Side-chain replacements in a minibinder against a sea cucumber protein

The target was the putative non-specific lipid-transfer protein from Stichopus japonicus.

Target sequence: MADQRSKTVTDLVRITKGFSSHQRQQLHIESVPTSSESFQCEPHFKLIEDQLKQEGAKYVAKVKAIYAFNVTHGPEGRTERWVVDVKNGNGSVQKGSKVKADCNFTVKDVDLVAIITGKLQAQAAYFGGKLKVKGNMGVAMKLPQIIPKHPKAKL

Starting binder sequence: DDLENRVLKEIFKYAKKLLKELRKAKKKGKSNKALIKITEKWAKKIEKVLQKNAKKLPEETLEQAEQFFLNALKYVDKKFLGGSLNQ

The two are predicted to dock like this:
Amino acid sequence: MADQRSKTVTDLVRITKGFSSHQRQQLHIESVPTSSESFQCEPHFKLIEDQLKQEGAKYVAKVKAIYAFNVTHGPEGRTERWVVDVKNGNGSVQKGSKVKADCNFTVKDVDLVAIITGKLQAQAAYFGGKLKVKGNMGVAMKLPQIIPKHPKAKL
Amino acid sequence: DDLENRVLKEIFKYAKKLLKELRKAKKKGKSNKALIKITEKWAKKIEKVLQKNAKKLPEETLEQAEQFFLNALKYVDKKFLGGSLNQ
């Protein structure tokens, strides 16, 4: 059982420095052409779908939730919805689905890509208003568990 | 799981109130010392929620909540306090 010894802001900063260890080297593999005809996030949802096809039972056992991503400011300013089901079967990803989700995110296309690739921390996006979250907050915090593993951006 | 969600929602609520009060204080030109006091007030509230529930939460959930709290303080420090917390 881990107790946090944070009575003051100073104590909290000390704990933060204890957590700020070196990160492993980052690798960026994705080379995706930017197109005005497609959402930049689309290849990333395909990667999540592929991950679920290979290891979906593992993720479903851990998460047991349905996420919706209402992605705004796509091509021609369009909004599109992706539903990532990590609750039923081995999981799935469906573009355009109207299925009710346990947790709904609203975010710009470019900001979602920044979050997925580690360039923008999800919590910073939430605090700054770039990521809107409605629904089950515990489910929202499990989101990093379904993002494809990747080297994080260097700190 | 209902407890986990309630605790996380309460922590999110306090973090939002912290940010709202800091934005208001900064718009009014309050000193850095005043902004630190506001941060300490809400940080203590979040800490109490974690302490009251630490034994009742799965360790993974407690670690997630602690990391959220630390990241909130990093954001506040960078955005409002000019790095004063990172001495």
């Amino acid at each position: 059982m881990a107790d946090q010894r944070s009575k003051t802001v100073t104590d909290l900063v000390r704990i933060t420095k204890g957590f700020s260890s070196h990160q492993r080297q980052q690798l960026h593999i994705e080379s995706v052409p930017t197109s005005s005809e497609s959402f930049q996030c689309e290849p990333h949802f395909k990667l999540i779908e592929d991950q679920l096809k290979q290891e979906g039972a593992k993720y479903v056992a851990k998460v047991k939730a349905i996420y919706a991503f209402n992605v705004t400011h796509g091509p021609e300013g369009r909004t599109e919805r992706w539903v990532v089901d990590v609750k039923n079967g081995n999981g799935s990803v469906q573009k355009g689905s109207k299925v009710k989700a346990d947790c709904n995110f609203t975010v710009k296309d470019v900001d979602l890509v920044a979050i997925i690739t580690g360039k923008l921390q999800a919590q910073a996006a939430y605090f700054g208003g770039k990521l809107k979250v409605k629904g089950n907050m515990g489910v929202a915090m499990k989101l990093p568990q379904i993002i494809p593993k990747h080297p994080k951006a260097k700190l | 799981d209902d407890l986990e969600n309630r605790v996380l929602k309460e922590i999110f609520k306090y973090a939002k109130k912290l940010l709202k009060e800091l934005r208001k204080a900064k718009k009014k030109g309050k000193s850095n010392k005043a902004l630190i006091k506001i941060t300490e007030k809400w940080a203590k509230k979040i800490e109490k929620v974690l302490q009251k529930n630490a034994k009742k939460l799965p360790e993974e959930t407690l670690e997630q909540a602690e990391q959220f709290f630390l990241n909130a303080l990093k954001y506040v420090d960078k955005k409002f306090l000019g790095g004063s917390l990172n001495q």

Every structure and binding outcome below is a prediction drawn from a modeled interface, not a measurement.

Step 1. The first replacement was glutamate 47 to alanine, in the binder's second helix, where the glutamate had no lasting contact with the target. Predicted binding was reduced, and the starting design was kept. The variant could not be placed reliably on the target, and the contacts offered no explanation for the loss.

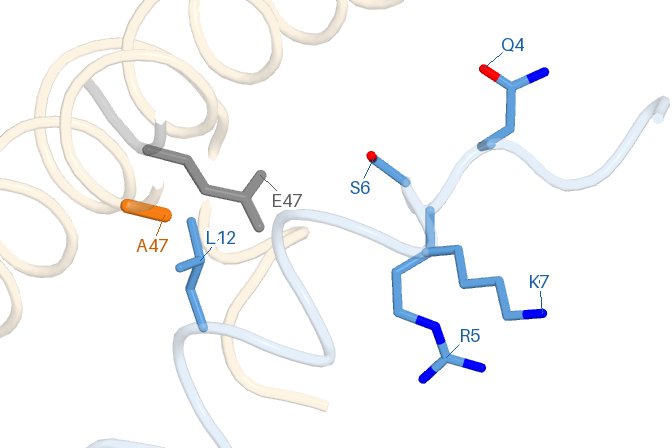
Glutamate 47 to alanine, with the old side chain in gray, the new one in orange, and target residues Gln4, Arg5, Ser6, Lys7 and Leu12 in blue. These views use one predicted model apiece and draw its polar contacts as dashes; some don't hold up in repeat predictions, and the text doesn't count them.

Step 2. Three replacements came together: asparagine 5 to lysine and leucine 8 to histidine in the first helix, and glutamate 60 to arginine in the third. Asn5 had hydrogen-bonded to the backbone of target Met137, Leu8 had rested against target Met141, and Glu60 had hydrogen-bonded to target Gln145. The variant came out behind in the prediction and was dropped. No dependable bound arrangement emerged. Disrupted hydrogen bonds or a polar ring beside a methionine may have contributed, but no single replacement could be blamed.

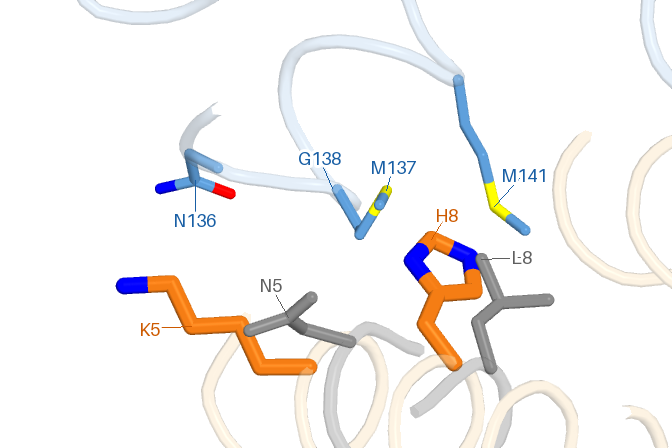
Leucine 8 to histidine and asparagine 5 to lysine, with target Asn136, Met137, Gly138 and Met141.

Step 3. Glutamate 66 to glutamine removed a negative charge from a third-helix position that did not consistently touch the target. The replacement was predicted to be beneficial and gave the best design so far. Gln66 made no regular contact either, so the gain had no visible cause at the interface.

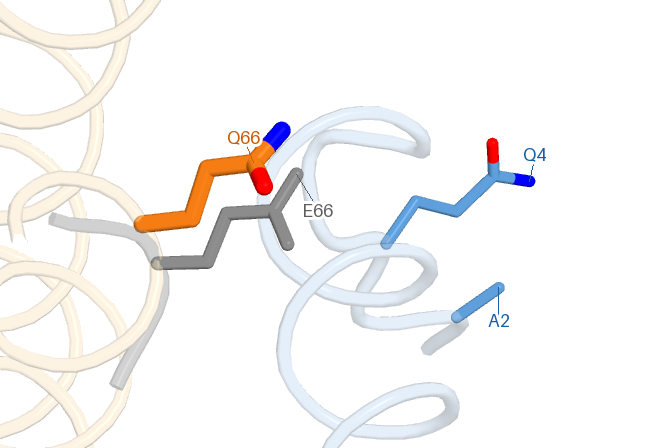
Glutamate 66 to glutamine, with target Ala2 and Gln4.

Step 4. Leucine 8 to phenylalanine enlarged a side chain that, in the best design so far, lay against target Met137 and Met141. Predicted binding was improved, and Phe8 was carried forward. The ring kept those partners and also reached target Gly138. Elsewhere, binder Ala15 met target Phe127, and the backbone of binder Phe68 hydrogen-bonded to target Gln123. Glycine has no side chain, so it probably left room between the methionines that a broad ring covered better than leucine.

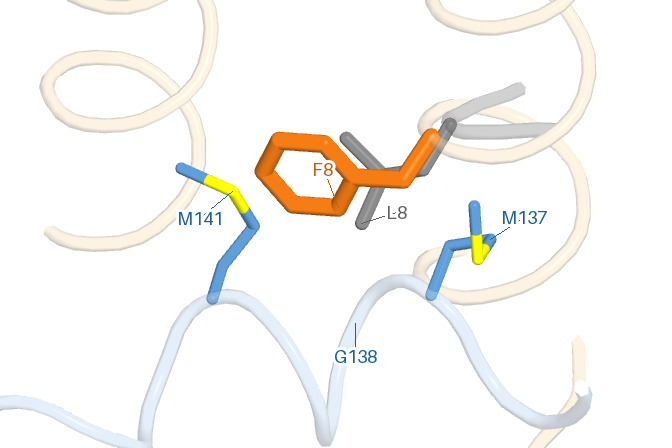
Leucine 8 to phenylalanine, with target Met137, Gly138 and Met141.

Step 5. Lysine 16 to asparagine shortened a first-helix residue that had leaned on target Tyr126. This design was predicted to bind better and became the best so far. Asn16 stayed against the tyrosine and added a hydrogen bond to it. A short, neutral amide, able both to donate and to accept hydrogen bonds, plausibly suited this partner better than a flexible, charged lysine.

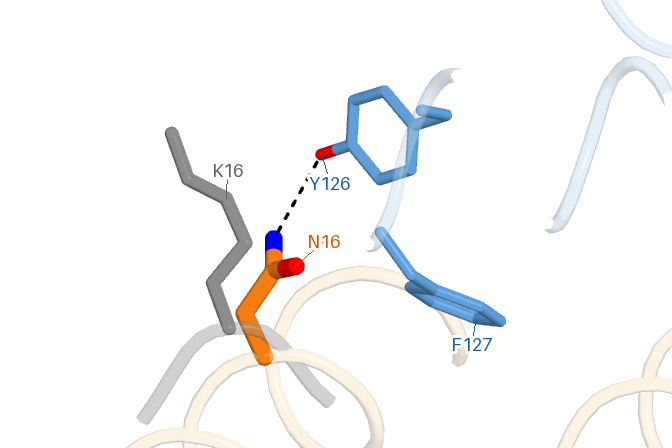
Lysine 16 to asparagine, with target Tyr126 and Phe127.

Step 6. Tyrosine 75 to tryptophan put a larger ring in the third helix, where the tyrosine had touched target Ala124 and Phe127. The replacement was predicted to be harmful and was set aside. Trp75 reached the same residues, but the binder shifted on the target and its Asn16 no longer nestled against target Tyr126. In this design, accommodating the bigger ring may have cost a good fit elsewhere.

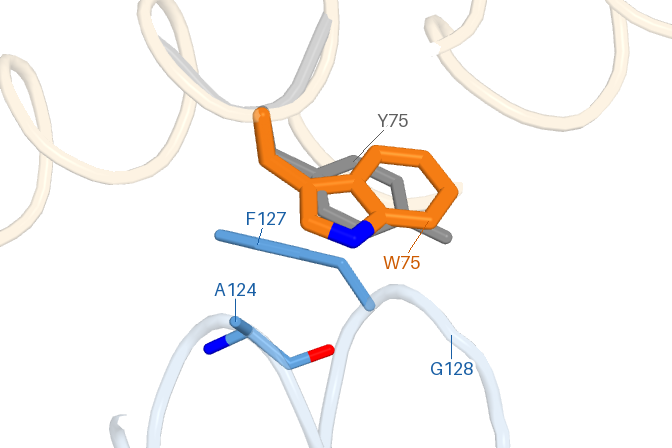
Tyrosine 75 to tryptophan, with target Ala124, Phe127 and Gly128 and the earlier binder superimposed on the new pose.

Step 7. This step combined asparagine 16 to arginine, leucine 19 to glutamine and phenylalanine 68 to methionine. In the first helix, Asn16 had touched and hydrogen-bonded to target Tyr126, and Leu19 had rested on target Phe127. In the third, Phe68 had contacted target Gln123, Phe127 and Met141, with a backbone hydrogen bond to Gln123. Predicted binding was greatly reduced, and none of the three was kept. Arg16 and Gln19 only grazed their partners, while Met68 held target Gln123 and Met141 but not Phe127. The binder moved, and its Arg23 lost a hydrogen bond to the backbone of target Phe127. New contacts from binder Phe12 to target Phe127 and from binder Gln64 to the backbone of target Met141 did not compensate. Poorer nonpolar cover of Phe127 was a likely cause, though the replacements' effects could not be separated.

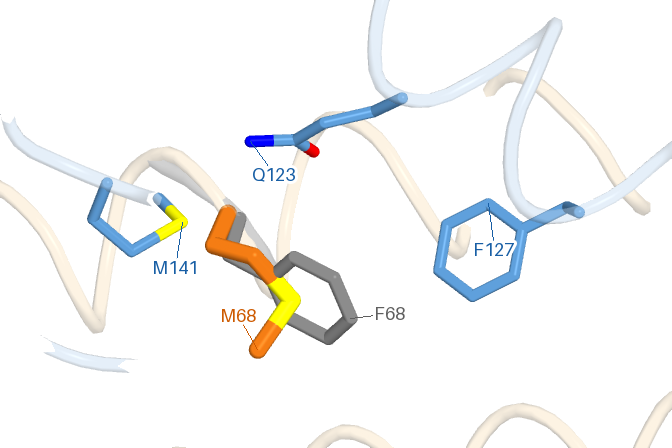
Phenylalanine 68 to methionine, with target Gln123, Phe127 and Met141 and the earlier binder superimposed on the new pose.

Step 8. Phenylalanine 12 to leucine removed a first-helix ring that had spanned target Tyr126, Met137 and Met141. The variant was predicted to bind worse, so Phe12 stayed. Leu12 touched Tyr126 and Met137 but fell short of Met141. Binder Asn16 also lost its packing against target Tyr126, and binder Glu60 its hydrogen bond to target Gln145. Leucine was probably too small to bridge this patch.

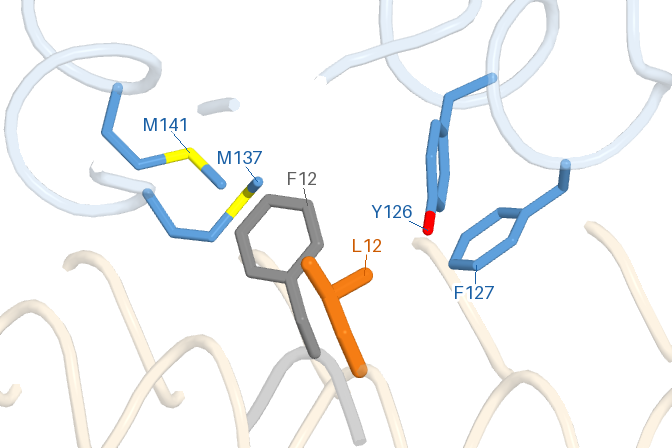
Phenylalanine 12 to leucine, with target Tyr126, Phe127, Met137 and Met141.

Step 9. Alanine 72 to leucine added bulk at a third-helix position in contact with target Phe127. The design came out ahead in the prediction and became the best so far. Leu72 met the same ring, while binder Ala15 lost touch with it. A salt bridge from binder Glu4 to target Lys142 disappeared, as did the hydrogen bond from binder Glu60 to target Gln145. Fuller burial of Phe127 by the larger side chain presumably outweighed these losses.

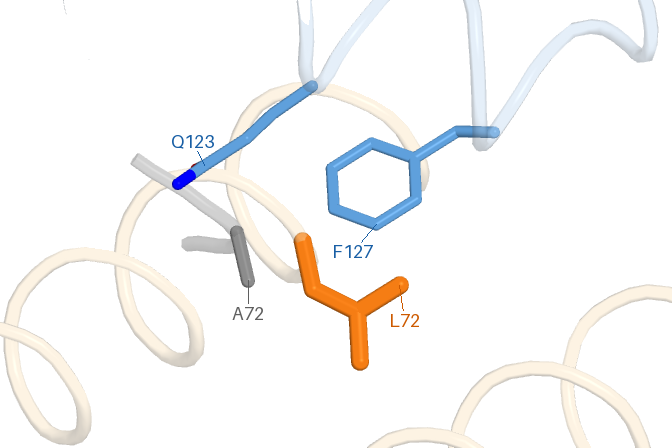
Alanine 72 to leucine, with target Gln123 and Phe127.

Step 10. Leucine 50 to isoleucine, glutamine 64 to methionine and tyrosine 75 to tryptophan were made together. Leu50, in the second helix, had no persistent target contact. In the third, Gln64 had only brushed target Met141, and Tyr75 by now lay against target Phe127 and Gly128. The combination was predicted to be helpful, and all three were carried forward. Ile50 stayed off the interface, Met64 settled against target Met141, and Trp75 covered target Ala124 as well as Phe127 and Gly128. Added nonpolar contact probably helped, but no one replacement could take the credit. Since Trp75 alone had fallen behind in step 6, either its surroundings now suited it or its companions offset its cost.

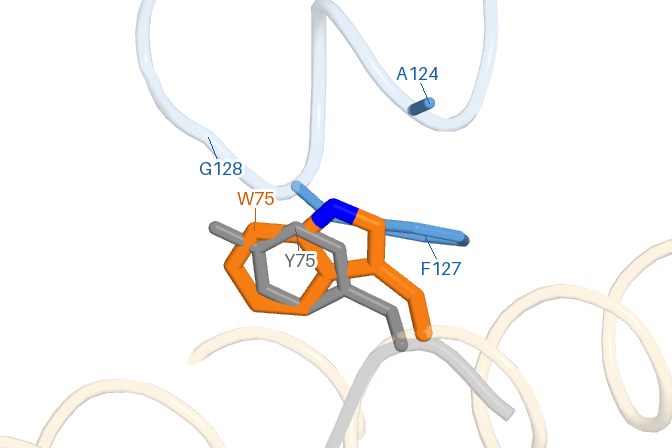
Tyrosine 75 to tryptophan, with target Ala124, Phe127 and Gly128.

Step 11. Lysine 55 to glycine removed a second-helix side chain that had no stable partner on the target. Predicted binding was essentially unchanged, and Lys55 was retained. The binder shifted, but Gly55 also lacked a partner, which may explain why the replacement mattered so little.

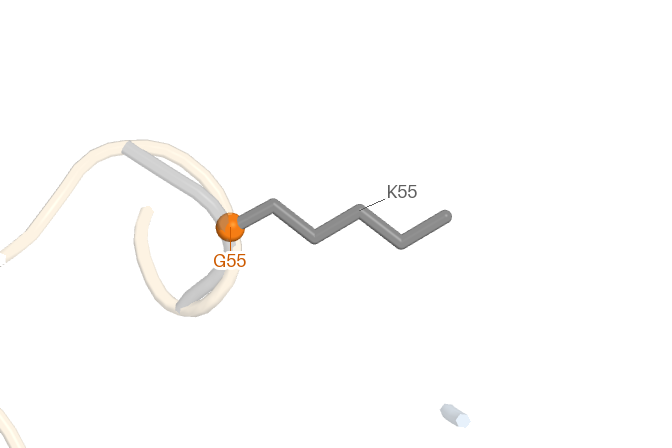
Lysine 55 to glycine, with the earlier binder superimposed on the new pose and no target residue near enough to draw.

Step 12. Serine 84 to alanine altered a binder loop residue that made no sustained contact with the target. It was predicted to be neutral and was not adopted. Ala84 likewise stayed clear, suggesting that the serine hydroxyl had contributed little to the interface.

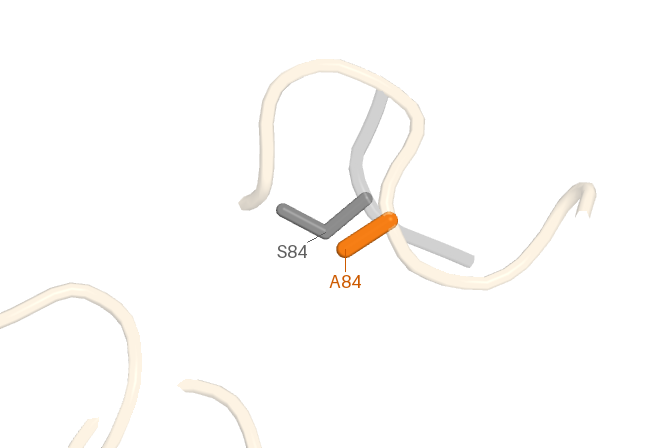
Serine 84 to alanine, with no target residue near enough to draw.

Step 13. The replacements were lysine 9 to leucine in the first helix, and glutamine 67 to tyrosine and phenylalanine 68 to glutamine in the third. Lys9 had lain along target Met137, Gln67 had skimmed target Gln123, and Phe68 had contacted target Gln123, Phe127 and Met141. The variant came out far behind in the prediction and was discarded. Leu9 kept the contact with Met137, and Tyr67 only brushed target Gln123 and Lys152. Gln68 hydrogen-bonded to Gln123 and still touched it and Met141, but lost Phe127. The binder repositioned, bringing its Phe12 and Ala15 against that ring. As in step 7, loss of the aromatic side chain at binder position 68 was a plausible cause, though it was not isolated here.

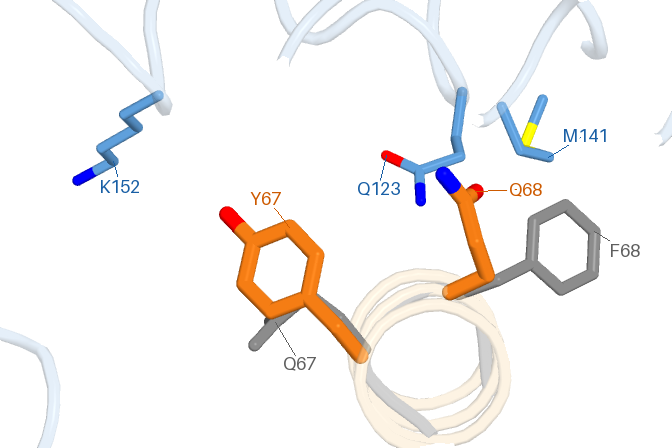
Phenylalanine 68 to glutamine and glutamine 67 to tyrosine, with target Gln123, Met141 and Lys152 and the earlier binder superimposed on the new pose.

Step 14. Tryptophan 42 to tyrosine exchanged aromatic residues at a second-helix position with no regular target contact. The replacement was predicted to be harmless but brought no clear gain, so Trp42 stayed. Tyr42 did not engage the target either, and the smaller ring probably served about as well within the binder.

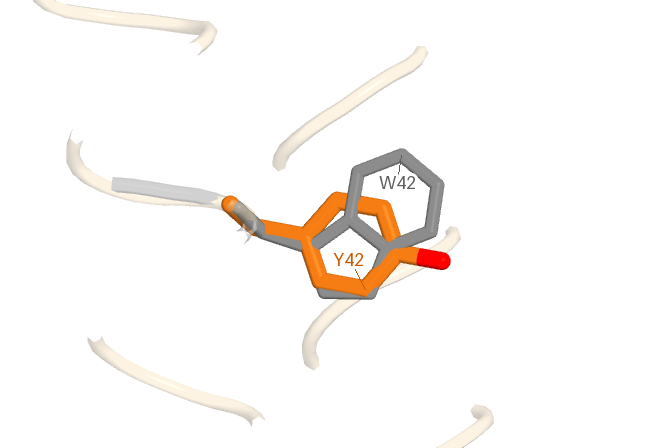
Tryptophan 42 to tyrosine, with the earlier binder superimposed on the new pose and no target residue near enough to draw.

Step 15. Phenylalanine 68 to lysine, made alone, replaced the ring lying against target Gln123, Phe127 and Met141 with a charged chain. It was predicted to be strongly deleterious and was rejected. Lys68 kept Gln123 and Met141 and made a backbone hydrogen bond to Gln123, but lost Phe127. The binder again shifted its Phe12 and Ala15 onto that ring, while its Asn71 lost a hydrogen bond to target Gln123 and its Trp75 left target Gly128. Methionine, glutamine and lysine had all failed to hold Phe127 from position 68, suggesting that a flat aromatic ring anchored the binder in a way flexible chains could not.

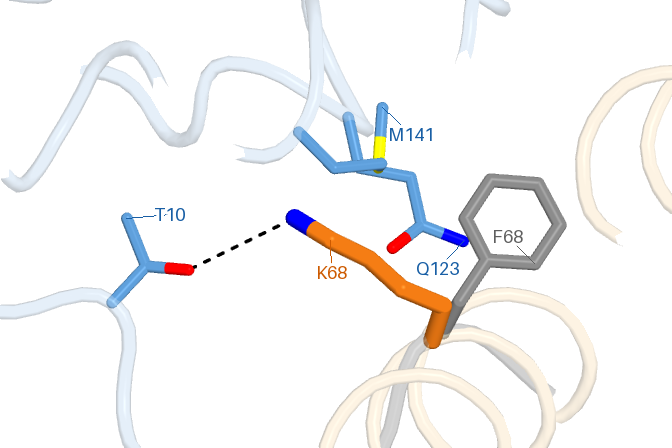
Phenylalanine 68 to lysine, with target Thr10, Gln123 and Met141 and the earlier binder superimposed on the new pose.

The best design overall came from step 10 and differed from the start in carrying Phe8, Asn16, Ile50, Met64, Gln66, Leu72 and Trp75. It was predicted to bind far better than the starting design, and its interface was modeled with confidence.

Final binder sequence: DDLENRVFKEIFKYANKLLKELRKAKKKGKSNKALIKITEKWAKKIEKVIQKNAKKLPEETLEMAQQFFLNLLKWVDKKFLGGSLNQ

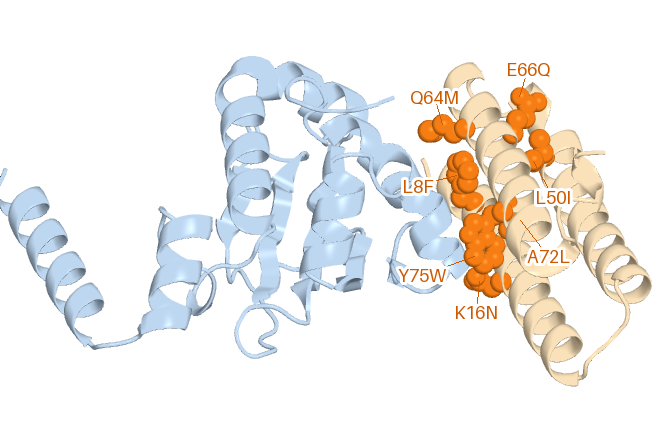
The whole final complex, with the target in pale blue, the binder in pale orange and the side chains that differ from the start as orange spheres.

The predictions favored a binder whose first and third helices covered the target's Tyr126, Phe127, Met137 and Met141 with large nonpolar side chains. Binder positions 8, 12 and 68 each did best with phenylalanine: Phe8 over the methionines and Gly138, Phe12 reaching from Tyr126 to Met141, and Phe68 linking Phe127 to Met141. Leucine was preferred to alanine at position 72, joining binder Leu19 around target Phe127. Binder Met64 and Trp75 extended the cover, but were supported only as part of a combination.

Hydrogen bonds bordered this patch, from binder Asn5 to the backbone of target Met137, Asn16 to target Tyr126, and Asn71 to target Gln123, although only Asn16 was tested alone. Replacements at binder positions 42, 55 and 84 made little difference, whereas those at 47 and 66 mattered without any clear contact. The predictions disfavored shrinking Phe12, introducing several polar or charged replacements at the interface together and, above all, exchanging Phe68 for a flexible chain that let go of target Phe127.